Nanobody mutations against a Fundulus heteroclitus CARD domain-containing protein

An aspartate on a helix, flanked by a serine and a nearby histidine, marks this site on a CARD domain-containing protein from the fish Fundulus heteroclitus. The binder is a nanobody. None of these binders has been made or tested, and all structures and binding effects are computed predictions.

Target: ITRVSADEQLREHRTKIIDGISEPVLKSLLDKLLEIEVLSDAEREEIEKEKTRGDKARVLVDMVRRKGNDASSDMIHLLTELDPFFSEHLGLM

Starting binder: QVQLVETGGGLVQPGGSLRLSCTASGFSLKSRLSTWYRQAPGKQRELVAVIYSRGGFTNYTDSVRGRFTISRDNTKNMVYLQMNSLKPEDTAVYYCNVLFQSSWGQGTQVTVSS

Co-folded model of the target and the binder:
């Protein structure tokens, strides 16, 4: 495939995602990532230990990006389902 | 060369069934998030179904939930959309895609009418 990889998309848009994701969308995203087994229970607990929305988002983005293209693709698609306006603004489709 | 080709559309009566196929050439659909979209005349293209990269997890837009089933056959490098209990509102051109594919195929026309 000749497209930019999803993990590179997360890296490129990292700051915008961290700064812009809302608390309700973040919570829903975490739930769905657990349901489709992109995150383990331990990984979700690690994210939830952070005190701020921004810090939770930072750990999440970096954790999923490091898992590779398939996990990153799932996260990006879930974000487009949960907040299509935000996702369109970021150019994530 | 990367291509996605949709087949299986046609004219059916309300209540009928069709199975759409998406064939990829030039790359593998194995473990790739894949989607079906549809576009009715004068409307924007809308998401219909998604199959996630692993675990066989899927999701659907509300209007097709319970009637449509997305699936993948990695050995044939194909993704399918089984459409049951078709309604006139399902009339559209159906497209398959993968995340970040900027080009669309020709699609396959589904027409549901009495």

Numbering is sequential along each chain, not by an antibody scheme. The aspartate is target D74. At the start, the binder's CDR2 loop lies over D74, I36 and E37, CDR1 meets S73, D74 and H77, and CDR3 reaches toward A6, Q9 and I76. Each step mutates the working design, the best binder so far, and is compared with it.

If S31G is introduced into the binder, predicted binding stays about the same. This CDR1 position only grazes target D70 as either serine or glycine, so the hydroxyl seems to add little. Binder F100 also loses contact with target Q9. The working design keeps S31.

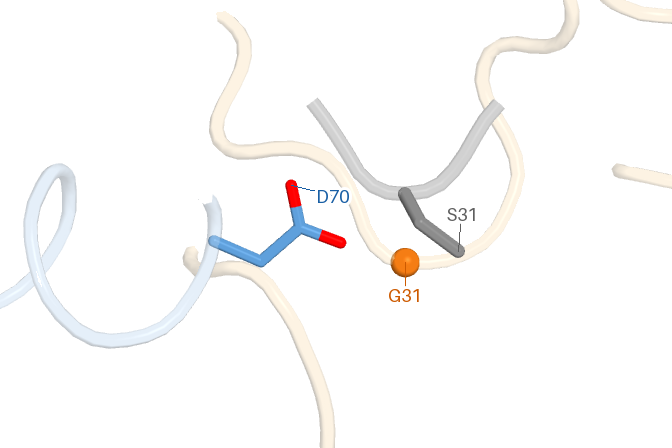
S31G near target D70, with the old side chain gray, the new one orange and target residues blue. The close-ups each come from a single predicted structure, whose polar contacts are dashed; the text counts only contacts that most of the models share.

The S53H+F100E variant is predicted to bind worse and is dropped. In CDR2, H53 retains serine's hydrogen bonds to target D74 and adds one to the D70 backbone. In CDR3, E100 gains a hydrogen bond to target N69 but gives up phenylalanine's packing against A6, Q9 and I76. That lost packing is a plausible cost, though neither mutation is isolated.

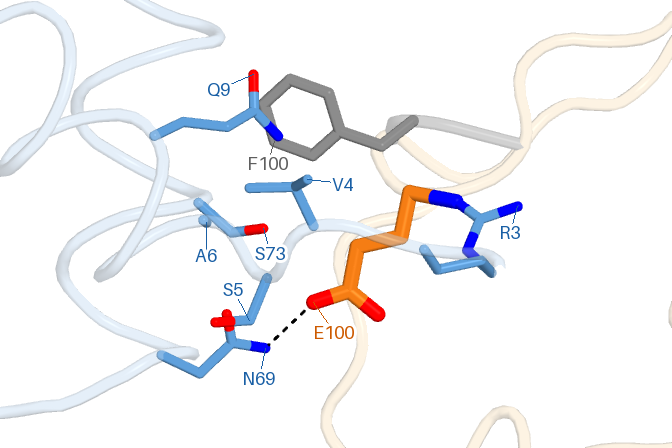
F100E with target A6, Q9, N69 and their neighbors.

Comparing S53A+Q101A with the working design, the predicted advantage goes to the working design. Alanine 53 keeps the backbone hydrogen bond to target D74 but has no hydroxyl to make the second bond, and A101 loses contact with target R3. A new backbone bond from binder R54 to D74 apparently does not compensate.

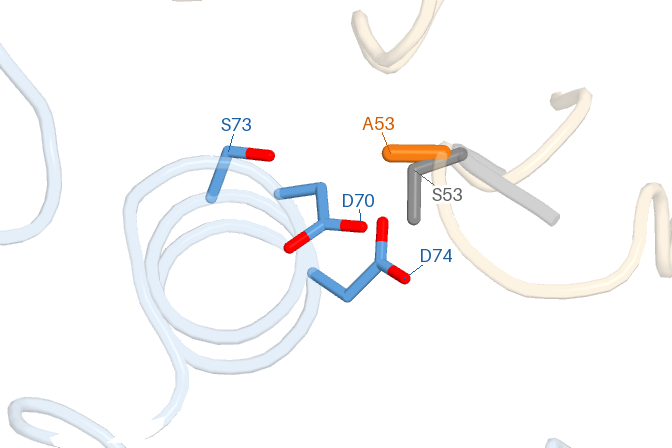
S53A with target D70, S73 and D74.

The predicted binding verdict on G26Y+S53V is that it worsens. The variant cannot be placed reliably, so its contacts are unknown. G26 in CDR1 only brushed target I1, whereas S53 bonded to D74, which valine's branched, nonpolar side chain cannot do.

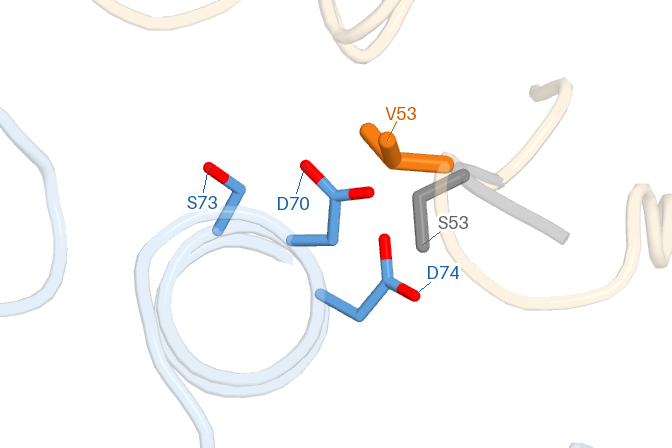
S53V with target D70, S73 and D74.

If S31A+S53R is introduced, binding is expected to weaken greatly, and no dependable pose emerges. Arginine might seem suited to target D70 and D74, but it is much longer than the serine that fits beside them. Since position 31 tolerated glycine, crowding at 53 is the likelier cause.

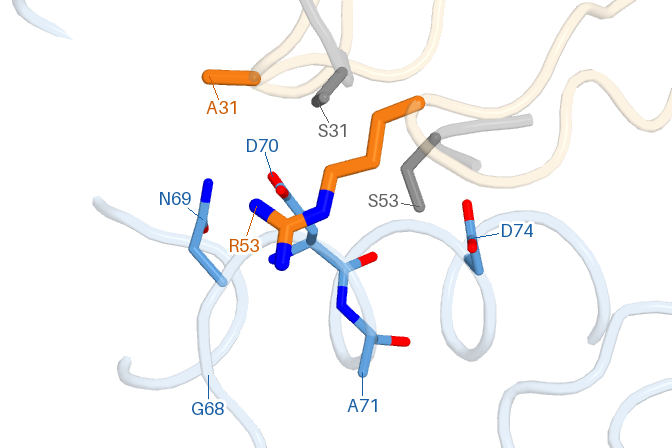
S53R and S31A near target D70 and D74, with the variant laid onto the earlier design's pose.

The Y52H variant is predicted to bind far worse and is dropped. Tyrosine 52 in CDR2 rests against target I36, D74, H77 and L78 and hydrogen-bonds to E81. With histidine the binding position becomes uncertain, suggesting that a smaller, more polar ring fills this partly hydrophobic surface poorly.

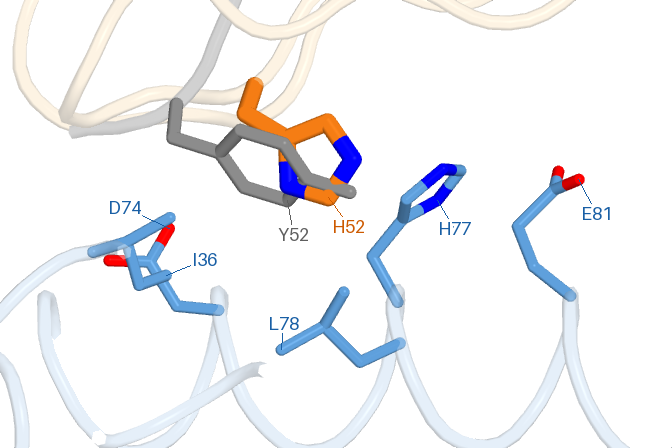
Y52H with target I36, D74, H77, L78 and E81.

Between F57H and the working design, the predicted advantage goes to the variant. Histidine at this CDR2 position preserves phenylalanine's contacts with target I36 and E37 and adds a hydrogen bond to E37. A ring that can donate a hydrogen bond seems to suit this acidic edge. F57H is carried forward.

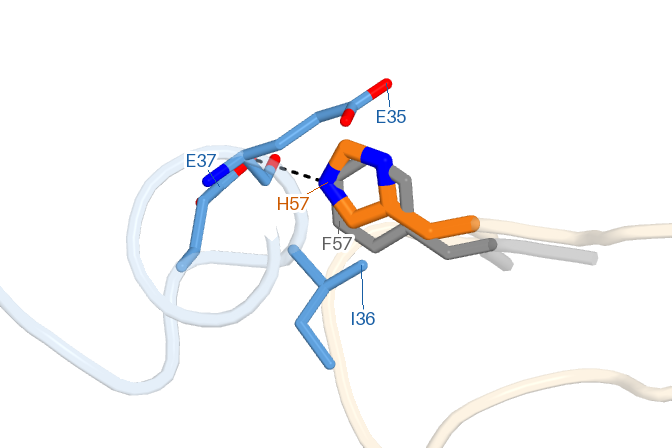
F57H with target E35, I36 and E37.

For S53Y+L99T, the verdict is much weaker predicted binding, without a trustworthy pose. Tyrosine puts a large ring where serine bonded to target D74, while threonine shortens the CDR3 side chain that lay against S73 and I76. Either could be responsible.

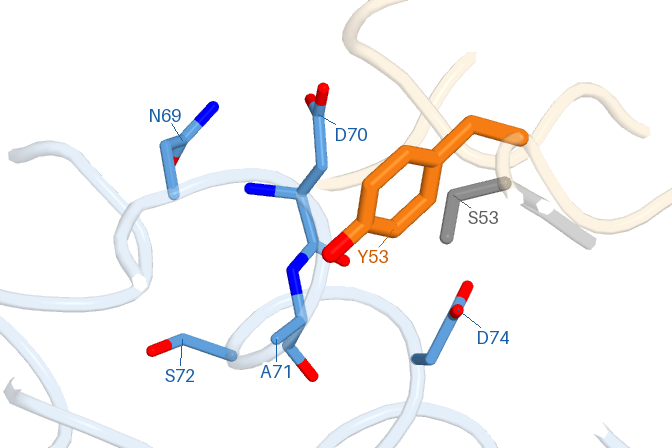
S53Y near target D70 and D74, with the variant laid onto the earlier design's pose.

If V50L+F100A is introduced, predicted binding weakens. Leucine 50 in CDR2 still meets target H77, although binder framework residue L47 loses its contact there. Alanine 100 leaves target A6, Q9 and I76 and only skims R3. As with glutamate, removing this ring may leave the patch uncovered.

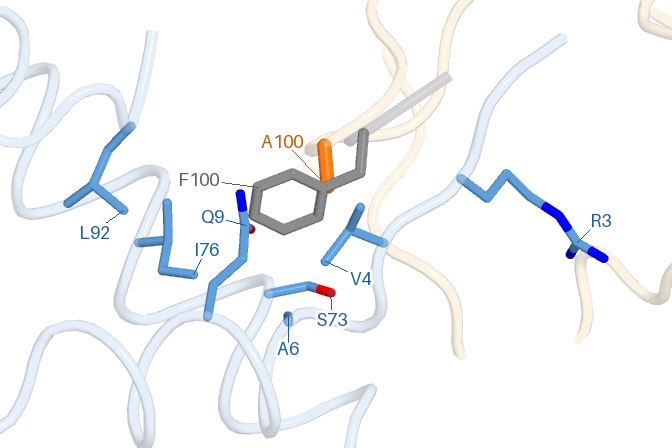
F100A with target R3, A6, Q9, I76 and their neighbors.

The L29V+F100H variant is predicted to bind better and becomes the working design. Position 29 in CDR1 has no lasting target contact before or after. H100 moves from the A6, Q9 and I76 patch to target S73 and H77, hydrogen-bonding to the S73 backbone. Binder S102 gains a bond to the target I1 backbone, while binder L99 loosens from S73 and I76. The polar ring may explain the gain, but an indirect effect of V29 remains possible.

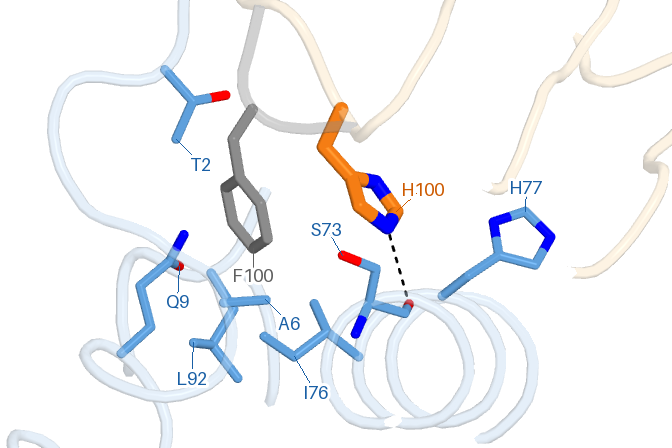
F100H with target A6, Q9, S73, I76, H77 and their neighbors.

Set R54W+Q101Y against the working design, and the prediction strongly favors the working design. The variant has no well-defined pose. Tryptophan replaces a flexible, positive CDR2 side chain lying against target E37, probably a poor trade beside an acid. Q101 had no persistent contact, so the contacts say little about the tyrosine.

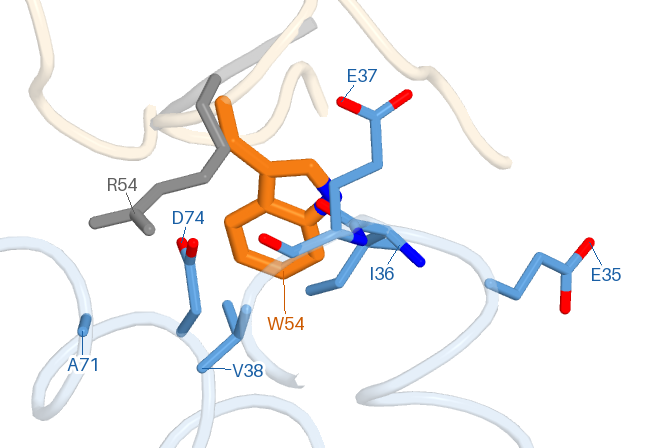
R54W near target E37 and V38, with the variant laid onto the earlier design's pose.

The verdict on R32K+L99P is improved predicted binding, and both mutations are kept. In CDR1, arginine only grazed target D70, whereas lysine forms a salt bridge with it. P99 touches the target only lightly, as leucine did, but binder H100 shifts from S73 and H77 to meet A6 and hydrogen-bond to Q9. The salt bridge and a proline-stiffened CDR3 could both contribute.

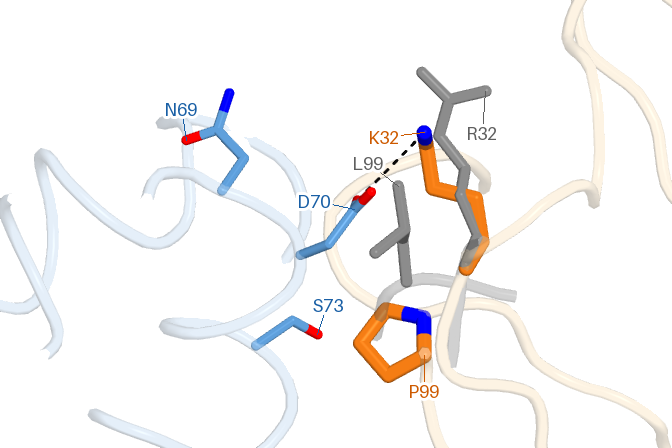
L99P and R32K with target N69, D70 and S73.

If S53G+R54L is introduced, binding is predicted to weaken. The nanobody adopts a different pose, with neither position holding the target. Serine's bonds to target D74 disappear, along with arginine's bond to the E37 backbone and its contacts with E37 and V38. Together these residues probably help set the binder's orientation.

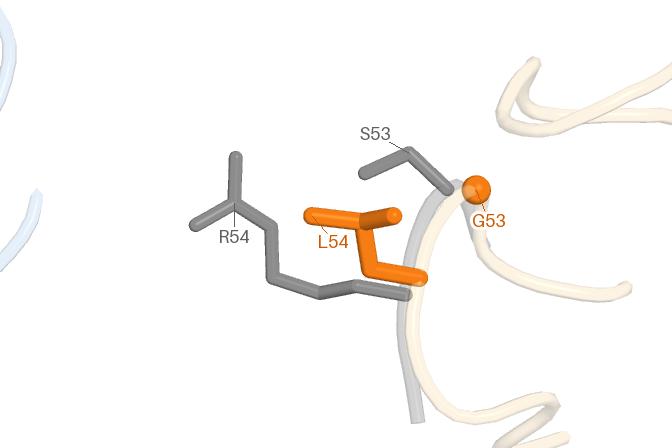
R54L and S53G, with the old binder laid onto the new pose and no target residue close enough to draw.

The S31L+H57F variant is dropped, with far poorer predicted binding and no reliable placement. Phenylalanine cannot make histidine's hydrogen bond to target E37. Yet the starting binder docked with F57, so the bulkier leucine near target D70 may share the blame.

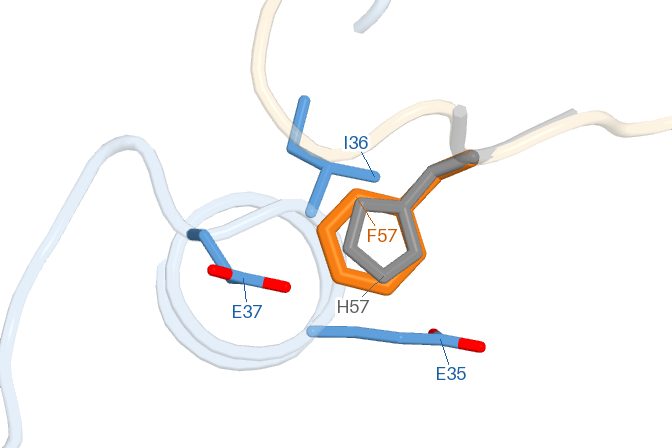
H57F near target E35, I36 and E37, with the variant laid onto the earlier design's pose.

Comparing L33Y+T35I with the working design, the latter has a large predicted advantage. Leucine 33 in CDR1 sits against target D74 and H77, while tyrosine meets S73 and H77 instead. I35 loses threonine's faint contact with H77, and binder L47 comes away from H77 and E81. The larger side chains may disturb the fit around H77.

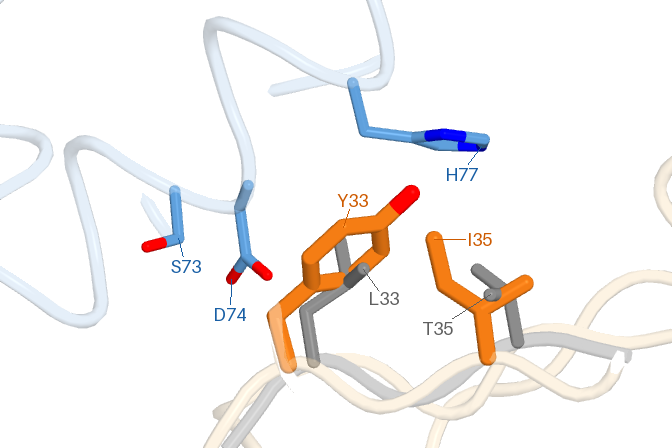
L33Y and T35I with target S73, D74 and H77.

The binding verdict on S53N is a large predicted loss. Asparagine still hydrogen-bonds to target D74 and adds a bond to the D70 backbone, and binder Y52 regains its bond to E81. However, the backbone bond from position 53 to D74 is gone. The contacts hardly explain so large a loss, but serine's precise fit may matter more than additional bonds.

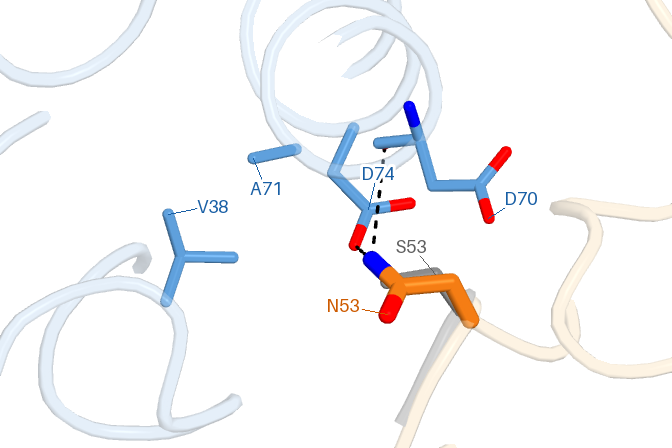
S53N with target V38, D70, A71 and D74.

If K32T+H57A is introduced, predicted binding falls sharply. Threonine loses the salt bridge to target D70, and alanine keeps I36 but loses E37. Binder H100 also leaves A6 and Q9. New hydrogen bonds from binder Y52 and N59 to target E81 apparently cannot make up for these losses.

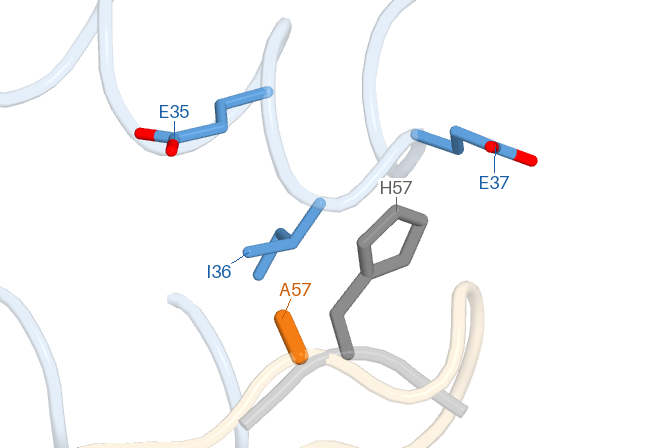
H57A with target E35, I36 and E37.

The Y52H variant, now made in the current working design, is predicted to bind worse and is dropped. This time a pose is available: histidine meets target I36, D74 and L78 and hydrogen-bonds to D74, but loses H77. Both trials of this mutation suggest that tyrosine's larger ring is valuable here.

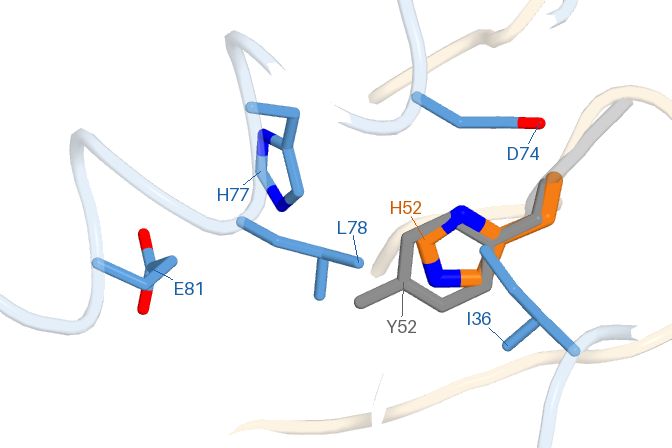
Y52H with target I36, D74, H77, L78 and E81.

The best design carries L29V+R32K+F57H+L99P+F100H. It has a confidently modelled interface and is predicted to bind far better than the starting binder.

Final binder: QVQLVETGGGLVQPGGSLRLSCTASGFSVKSKLSTWYRQAPGKQRELVAVIYSRGGHTNYTDSVRGRFTISRDNTKNMVYLQMNSLKPEDTAVYYCNVPHQSSWGQGTQVTVSS

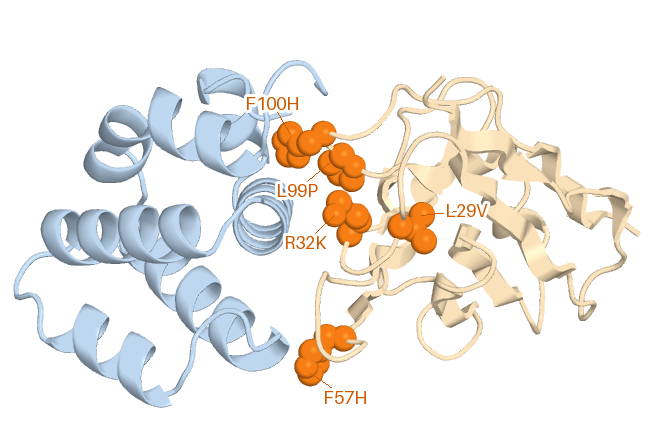
The whole final complex, with the target pale blue, the binder pale orange and side chains that differ from the start as orange spheres.

The predictions favor an interface centered on binder Y52 and S53: a large aromatic ring spanning target I36, D74, H77 and L78, beside a small hydroxyl residue whose side chain and backbone both bond to D74. Every variant replacing either fares worse, although most changes at 53 come with a second mutation. Binder L33, L47 and V50 provide aliphatic packing around target H77.

At the acidic edges, the predictions favor positive or hydrogen-bond-donating binder side chains, with K32 facing target D70 and R54 and H57 facing E37. In CDR3 they favor a ring at 100, where histidine lies against target A6 and I76 and bonds to Q9. V29 and P99 accompany gains, but their separate value is unknown. The changes to avoid are replacing S53, shrinking Y52, adding bulk at 33 and 35 together, and stripping the ring from 57 or 100. An extra hydrogen bond is not expected to help if it costs the existing fit.